The target is a nucleotidyltransferase domain-containing protein from Brevibacillus.

Target sequence: MHRQSIMNRIEQDLLKDSNILSVFYGGSIGNQNTDLHSDIDLRIVVKDEFYEEYLALKKQRAKNWGNVLFYEDDPLANYSVAHFSSFIKVDSFYYRAEDMQPSMVTS

Starting antibody Fv, with each chain numbered sequentially: VH: EVKLEESGGGLVQPGGSMKLSCVASGFTFKDYVMNWVRQSPEKGLEWVAEIYNPRSKIGTHYAESVKGRFTISRDDSKSSVYLQMNNLRPEDTGIYYCTREEGLLLDYWGQGTLVTVSA VL: DIVLTQSPASLAVSLGQRATISCRASESDEDEEPPPVNWFQQKPGQPPKLLIYSTSVLKSGVPARFSGSGSGTDFSLNIHPMEEDDIAMYFCQQSDLNSYTFGGGTKLEIK

Here is the predicted structure of the unmutated complex.
């Protein structure tokens, strides 16, 4: 299954990243801008000192997970939307640790 | 500067045991997934084992060819990763590299330590 | 399991010309999304060094004369212009669930 293979690759990639504090999936109605046809809604909490670097490379990161056909995103936004050759759509949101409640940060 | 230094290789008889060590510096060792990869003329580059950072609570994984014989471990207070190799076979001969992993990328490698399994 | 087949096994290229190395991935019954490919360089007496990740992204500090491309099961590494410093073995690599697969390698020499 394409969706599951992408999710597996996302998890392997992000769980092996030393600067990522927490990863979780969104499913809330709060993701209304990209949510209606999103197959995967991904939330990534990054160490504060690396946040800007990760945000600058947000599109590049999605290439670790599969063959990306195109992106739809605002360069200034804290998210990226990647469309894979399998027609799976992944929304990736990036947060600083300081932007989150303590209970959402894994240690 | 990221630096990885392997040690502990040498000559060993089939069925014997050997423990490899790798000392790391230049990064926060406890946050990284670490791997062993070996290289031989016959099989080229071959992944051997990985050990996740402790915070992930995932643990270890092994190549099928070494499962049950090899054990990867780490000591974060010494910034070190180890490979205990038991019941060694001639096909385990090769240069053993310690590698750091960032995401799915084996981004830094040590110089390697030679293991020769021969009668 | 993934099998990576590199070709050619050995390649000689004149200084300043283009070197092209191919990597073909086998298809997996479980993997419908094609994984990307990484490329490593190994100079004599040295460990492998990561050059390219995610098929086409150059690692920091890698010269722009290196490039990667491909999709699906067919990938390539290009070096143009070929320089003496590029004499090495080159390996493609793919990751699968909790494992890593390397190609057999391509030896690149000056013609």
């Amino acid at each position: 299954m394409h969706r599951q293979s992408i999710m597996n690759r996302i998890e392997q990639d992000l769980l092996k990243d030393s600067n990522i504090l927490s990863v979780f999936y969104g499913g809330s109605i709060g993701n209304q801008n990209t949510d209606l046809h999103s197959d995967i809604d991904l939330r990534i909490v990054v160490k504060d000192e690396f946040y800007e670097e990760y945000l600058a490379l947000k599109k590049q990161r999605a290439k670790n997970w599969g063959n990306v056909l195109f992106y739809e995103d605002d360069p200034l936004a804290n998210y990226s939307v990647a469309h894979f050759s399998s027609f799976i759509k992944v929304d990736s949101f990036y947060y600083r640790a300081e932007d989150m409640q303590p209970s959402m940060v894994t240690s | 500067e990221v630096k990885l230094e392997e040690s502990g290789g040498g000559l060993v008889q089939p069925g014997g045991s050997m423990k490899l060590s790798c000392v790391a510096s230049g990064f926060t060792f406890k946050d990284y997934v670490m791997n062993w990869v070996r290289q031989s003329p016959e099989k080229g580059l071959e992944w051997v084992a990985e050990i996740y950072n402790p915070r992930s609570k995932i643990g270890t994984h092994y190549a099928e060819s070494v499962k049950g014989r090899f054990t990867i471990s780490r000591d974060d207070s010494k910034s070190s990763v180890y490979l205990q190799m038991n019941n060694l076979r001639p096909e385990d001969t090769g240069i053993y590299y310690c590698t750091r992993e960032e995401g799915l990328l084996l981004d830094y490698w040590g110089q390697g330590t030679l293991v020769t399994v021969s009668a | 399991d993934i099998v990576l087949t590199q070709s050619p096994a050995s390649l000689a290229v004149s200084l300043g010309q283009r070197a092209t190395i191919s990597c073909r991935a086998s298809e997996s019954d479980e993997d419908e999304e094609p994984p990307p490919v990484n490329w490593f360089q190994q100079k004599p007496g040295q460990p492998p060094k990561l050059l390219i990740y995610s098929t086409s992204v150059l690692k920091s500090g890698v010269p722009a004369r290196f490039s990667g491309s491909g999709s699906g099961t067919d990938f390539s590494l290009n070096i143009h212009p070929m320089e003496e410093d590029d004499i090495a073995m080159y390996f493609c690599q793919q990751s699968d669930l909790n494992s890593y697969t390397f190609g057999g390698g391509t030896k690149l020499e000056i013609k």

All structures and binding outcomes described here are computed predictions rather than measurements.

The first candidate carries light-chain S56Y, in CDR-L2, where the serine only grazes target Lys63. It ranks far lower than the starting antibody, which remains the working design. No reliable complex is predicted, so the new contacts are unknown. Possibly the bulky ring has no room where the small serine fits.

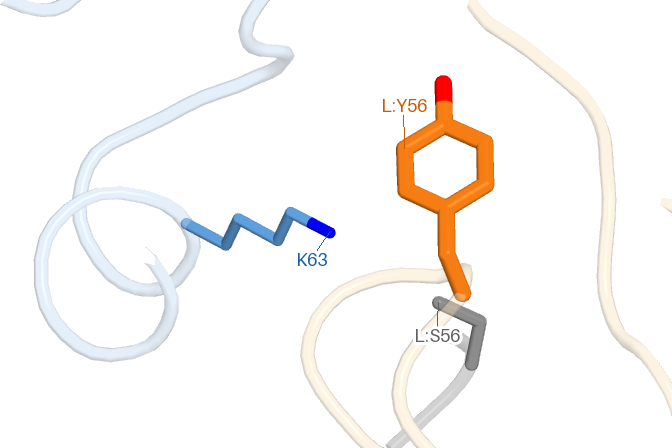
Light-chain S56Y beside target Lys63, with the old side chain in gray, the new one in orange and target residues in blue. These views use one predicted model apiece and draw its polar contacts as dashes; the discussion ignores those that don't recur across predictions.

Heavy-chain R55K changes a CDR-H2 arginine that brushes target Ile20 and Leu21. This candidate ranks lower and is dropped. Its placement on the target is uncertain, and the faint original contacts do not explain the loss. Since lysine keeps the positive charge, arginine's shape or hydrogen bonding may matter.

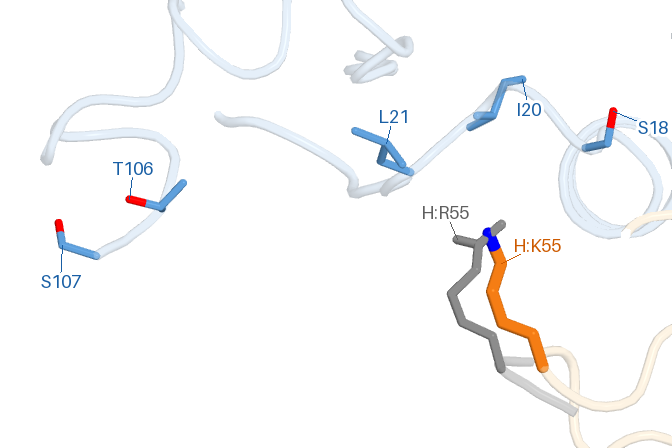
Heavy-chain R55K with target Ser18, Ile20 and Leu21.

Heavy-chain E102Q lies in CDR-H3. The glutamate hydrogen bonds to the side chain and backbone of target Ser18 and rests against target Asp17, another negative residue. The candidate ranks higher and becomes the working design. Glutamine keeps the Ser18 bonds and adds one to Asp17. The likely gain is that a neutral amide of similar size replaces charge repulsion with a hydrogen bond.

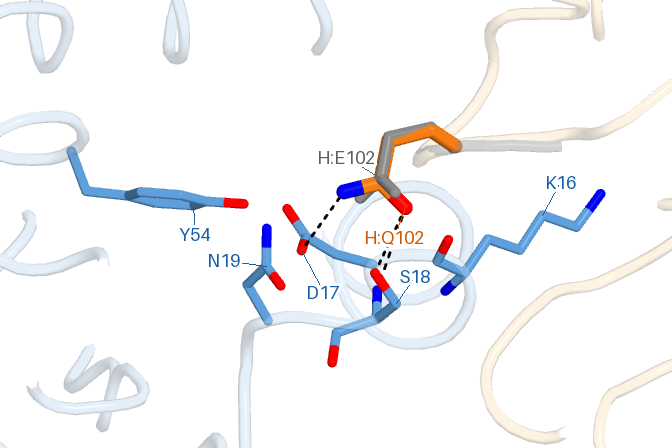
Heavy-chain E102Q with target Lys16, Asp17, Ser18 and Asn19.

The next candidate combines heavy-chain V33I with light-chain P34D + P35D + Y53T. The valine packs against target Lys16. Both CDR-L1 prolines skim target Arg9, with Pro34 also near target Gly66 and Asn67, and the framework tyrosine just reaches target Asn64. Together the edits rank far lower, and none is kept. No dependable binding pose emerges. Replacing adjacent prolines may loosen an already acidic loop, but the blame cannot be assigned to any one edit.

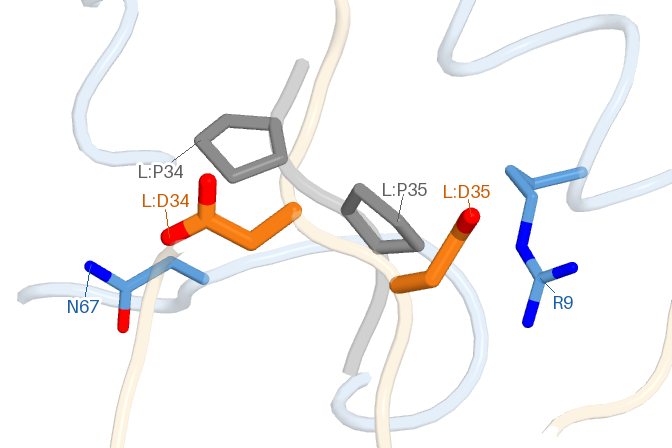
Light-chain P34D + P35D with target Arg9 and Asn67.

Heavy-chain L105S replaces a CDR-H3 leucine that has no lasting contact with the target. The ranking is about unchanged, so leucine stays. Serine does not engage the target either, although some CDR-L1 contacts shift around target His2 and Ser5. This side chain seems to contribute little to the interface.

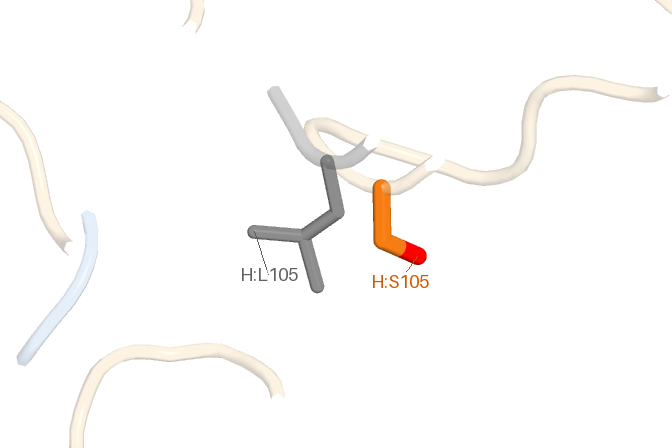
Heavy-chain L105S, with no target residue near enough to draw.

In CDR-L3, light-chain L97N alters a leucine lying against target Gln12. The result ranks higher, and the edit is carried forward. Asparagine makes only glancing contact with Gln12, so the contacts do not account for the gain. A polar side chain may simply suit these polar surroundings better.

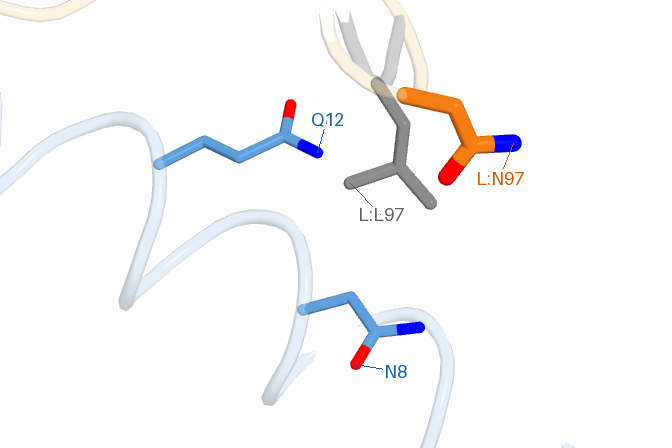
Light-chain L97N with target Asn8 and Gln12.

Heavy-chain S56L changes a CDR-H2 serine with no steady partner on the target. It ranks about level with the working design and is not adopted. The leucine packs against target Leu15. Elsewhere, the backbone of light-chain Asn98 gains a hydrogen bond to target Gln12, while heavy-chain Asp31 loses its packing against target Ser18. A new hydrophobic contact need not improve predicted binding overall.

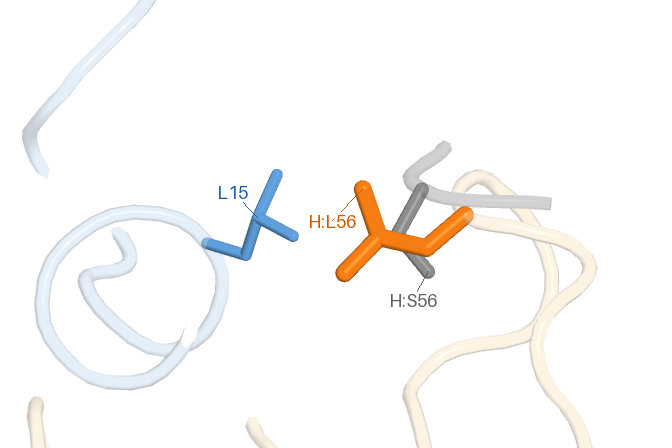
Heavy-chain S56L with target Leu15.

Heavy-chain L104R replaces a CDR-H3 leucine that sits against target Arg9, Gln12 and Asp13 and hydrogen bonds to Asp13 through its backbone. The candidate ranks lower, and leucine is retained. Arginine finds no stable contact, and light-chain contacts with target His2 and Gln60 also disappear. Although Asp13 offers an opposite charge, a long positive side chain probably fits poorly so near target Arg9 and Lys16.

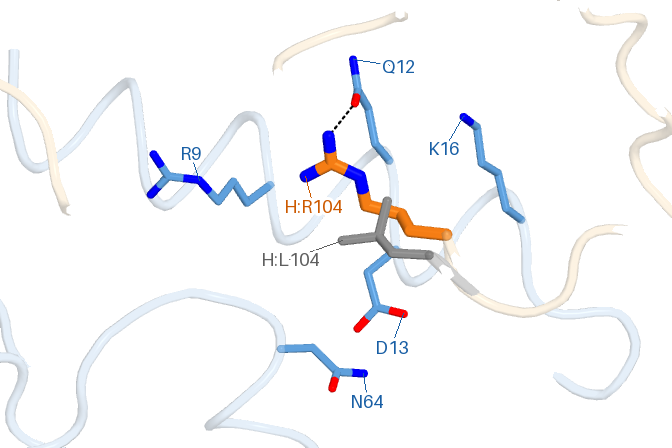
Heavy-chain L104R with target Arg9, Gln12, Asp13 and Lys16.

Light-chain E32D + D96E shortens one acid and lengthens another. Glu32, in CDR-L1, leans on target Ser5, and Asp96, in CDR-L3, forms a salt bridge with target Arg9. Ranking higher, the pair enters the working design.

Asp32 now packs against target His2, Arg3 and Ser5, and hydrogen bonds to the Ser5 side chain and the backbone of target Gln4, Ser5 and Ile6. These backbone groups lie at the start of a helix, where exposed amides typically welcome a short acidic side chain. Glu96 keeps the salt bridge and adds a hydrogen bond to Ser5. Light-chain Glu33 also gains bonds to target Ser85 and Ser86, while the CDR-L1 backbone gives up bonds to His2. Capping the helix is a plausible reason for the gain, but neither edit is tested alone.

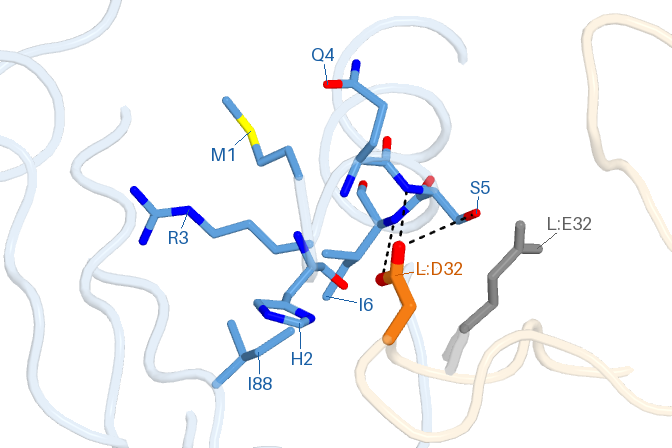
Light-chain E32D with target His2, Arg3, Gln4, Ser5 and Ile6.

Light-chain D32V + V57T changes that aspartate at the helix start, along with a CDR-L2 valine resting on target Gln60. This candidate ranks far lower and is set aside. It yields no trustworthy pose. Valine's side chain cannot reproduce the aspartate's hydrogen bonds, which suggests a cause, though this comparison cannot separate the edits.

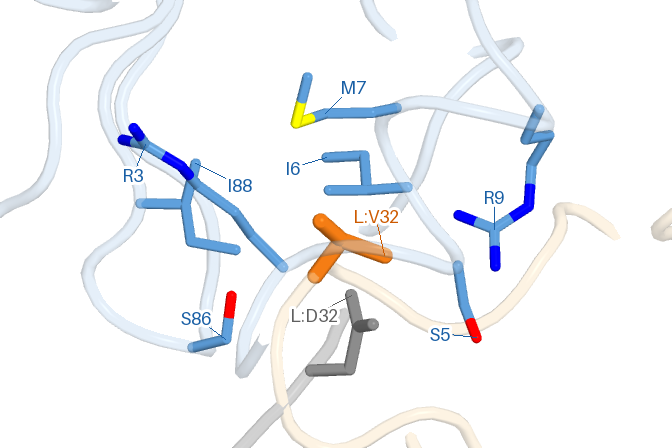
Light-chain D32V, laid onto the earlier design's pose, with target Arg3, Ser5, Ile6 and Arg9.

Light-chain P35S replaces a CDR-L1 proline that now packs against target Arg9. The edit ranks lower, leaving the working design as it is. Serine hardly reaches Arg9, and the loop's contacts rearrange: backbone bonds to target His2 return, but light-chain Asp32 loses its bonds to target Ser5. Proline probably supplies both a packing surface and the stiffness that positions its neighbours.

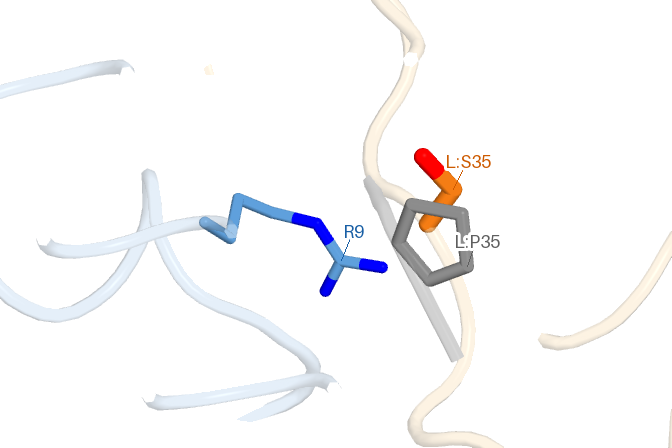
Light-chain P35S with target Arg9.

Heavy-chain V33T + Y52Q edits residues in CDR-H1 and CDR-H2 that both press against target Lys16. The combination ranks far lower and is discarded. Threonine only brushes the lysine, glutamine holds no steady contact, and contacts with target Leu15 and Ser5 are lost elsewhere. Lysine has a long hydrocarbon stem beneath its charge, and that stem likely prefers nonpolar or aromatic neighbours. The share of each edit is unknown.

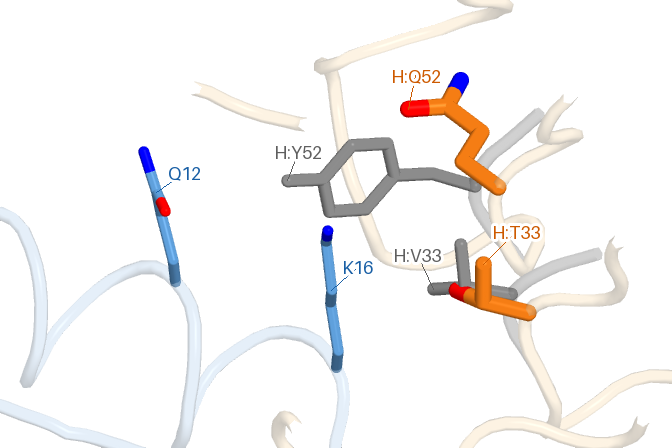
Heavy-chain V33T + Y52Q with target Gln12 and Lys16.

Light-chain D32V now comes alone, replacing the aspartate that bonds to the backbone of target Gln4, Ser5 and Ile6. It ranks far lower, so aspartate stays. Valine makes only faint contact with target His2 and Ser5, and other light-chain contacts with target Arg9, Gln12 and Gln60 fall away. This edit is therefore enough for a large loss without V57T, consistent with the helix start needing a hydrogen bond acceptor.

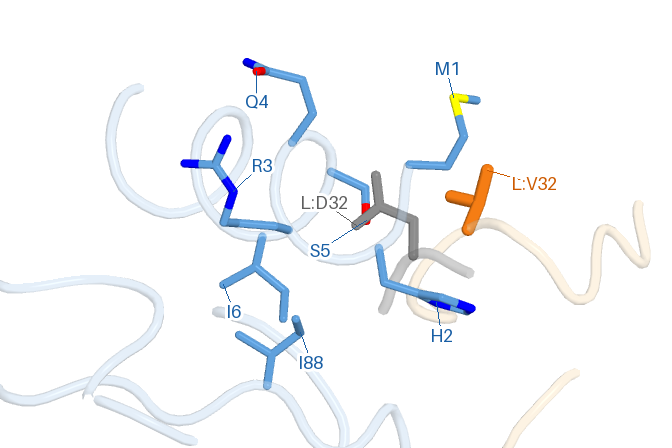
Light-chain D32V with target His2, Arg3, Gln4, Ser5 and Ile6.

Another candidate joins heavy-chain D31E + S56L with light-chain V57T + Y100I. Beforehand, heavy-chain Asp31 touches target Ser18 and forms a salt bridge with target Lys47, while heavy-chain Ser56 has no steady contact. Light-chain Val57 rests on target Gln60, and light-chain Tyr100 hydrogen bonds to target Lys16. The candidate ranks higher, and all four edits pass into the working design.

Glu31 preserves the salt bridge, and Leu56 packs against target Leu15 as heavy-chain Ile58 loses that contact. Thr57 keeps its packing and adds hydrogen bonds to target Gln60 and Lys63, whereas Ile100 has no lasting contact. Threonine plausibly helps by bringing a hydroxyl to a polar helix face while keeping valine's shape. Still, no edit can claim the credit, and S56L alone made little difference earlier.

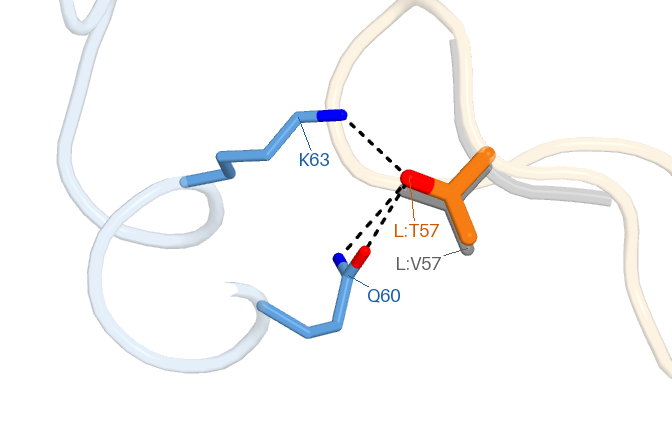
Light-chain V57T with target Gln60 and Lys63.

Heavy-chain Y32F removes the hydroxyl from a CDR-H1 tyrosine that both packs against and hydrogen bonds to target Ser18. The ranking holds roughly steady, and tyrosine is kept. Phenylalanine retains the packing without the bond, and heavy-chain Gln102 loses its bond to target Asp17. The hydroxyl thus appears dispensable, and the earlier E102Q gain may owe more to relieving repulsion than to the added bond.

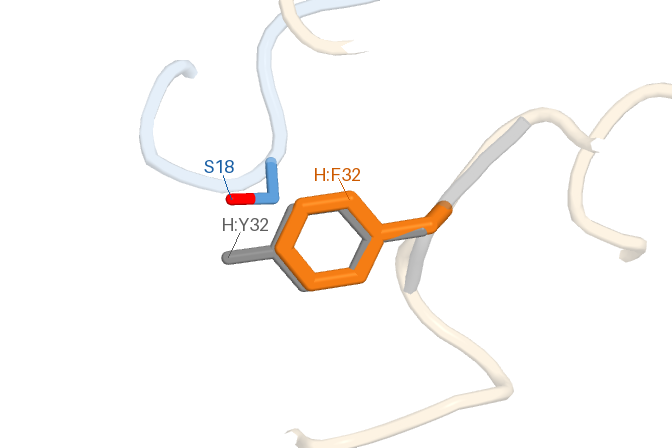
Heavy-chain Y32F with target Ser18.

The best design overall carries heavy-chain D31E + S56L + E102Q and light-chain E32D + V57T + D96E + L97N + Y100I. It ranks far higher than the starting antibody, and its interface is predicted with confidence.

Final sequence: VH: EVKLEESGGGLVQPGGSMKLSCVASGFTFKEYVMNWVRQSPEKGLEWVAEIYNPRLKIGTHYAESVKGRFTISRDDSKSSVYLQMNNLRPEDTGIYYCTREQGLLLDYWGQGTLVTVSA VL: DIVLTQSPASLAVSLGQRATISCRASESDEDDEPPPVNWFQQKPGQPPKLLIYSTSTLKSGVPARFSGSGSGTDFSLNIHPMEEDDIAMYFCQQSENNSITFGGGTKLEIK

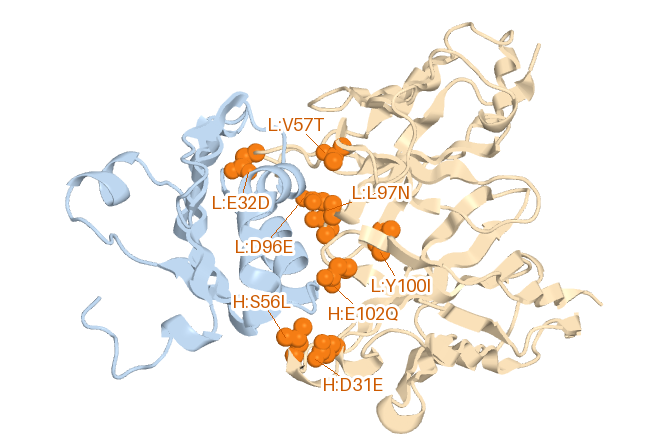
The whole final complex, with the target in pale blue, the binder in pale orange and side chains that differ from the start as orange spheres.

The predictions favor a binder that surrounds target Lys16, with acids at heavy-chain positions 50 and 101 for its charge and heavy-chain Val33 and Tyr52 for its stem. Nearby, they prefer a neutral amide at heavy-chain 102, facing target Asp17 and Ser18, and leucine at heavy-chain 104 against the helix. Either tested aromatic ring serves at heavy-chain 32, and an acid at heavy-chain 31 pairs with target Lys47.

On the light-chain side, the favored design has aspartate at position 32 by the target's helix start, although in the final model it retains only its packing against target His2 and Arg3. Light-chain Glu33 bonds to target Ser85 and Ser86, while light-chain Pro35 and an acid at light-chain 96 engage target Arg9. Small hydroxyl side chains at light-chain 54, 56 and 57 meet target Gln60, Lys63 and Asn64, and asparagine is preferred to leucine at light-chain 97.

The predictions argue against valine at light-chain 32, tyrosine at light-chain 56 and the loss of light-chain Pro35. They also disfavor an acid at heavy-chain 102, arginine at heavy-chain 104, lysine at heavy-chain 55, and making heavy-chain 33 and 52 more polar together.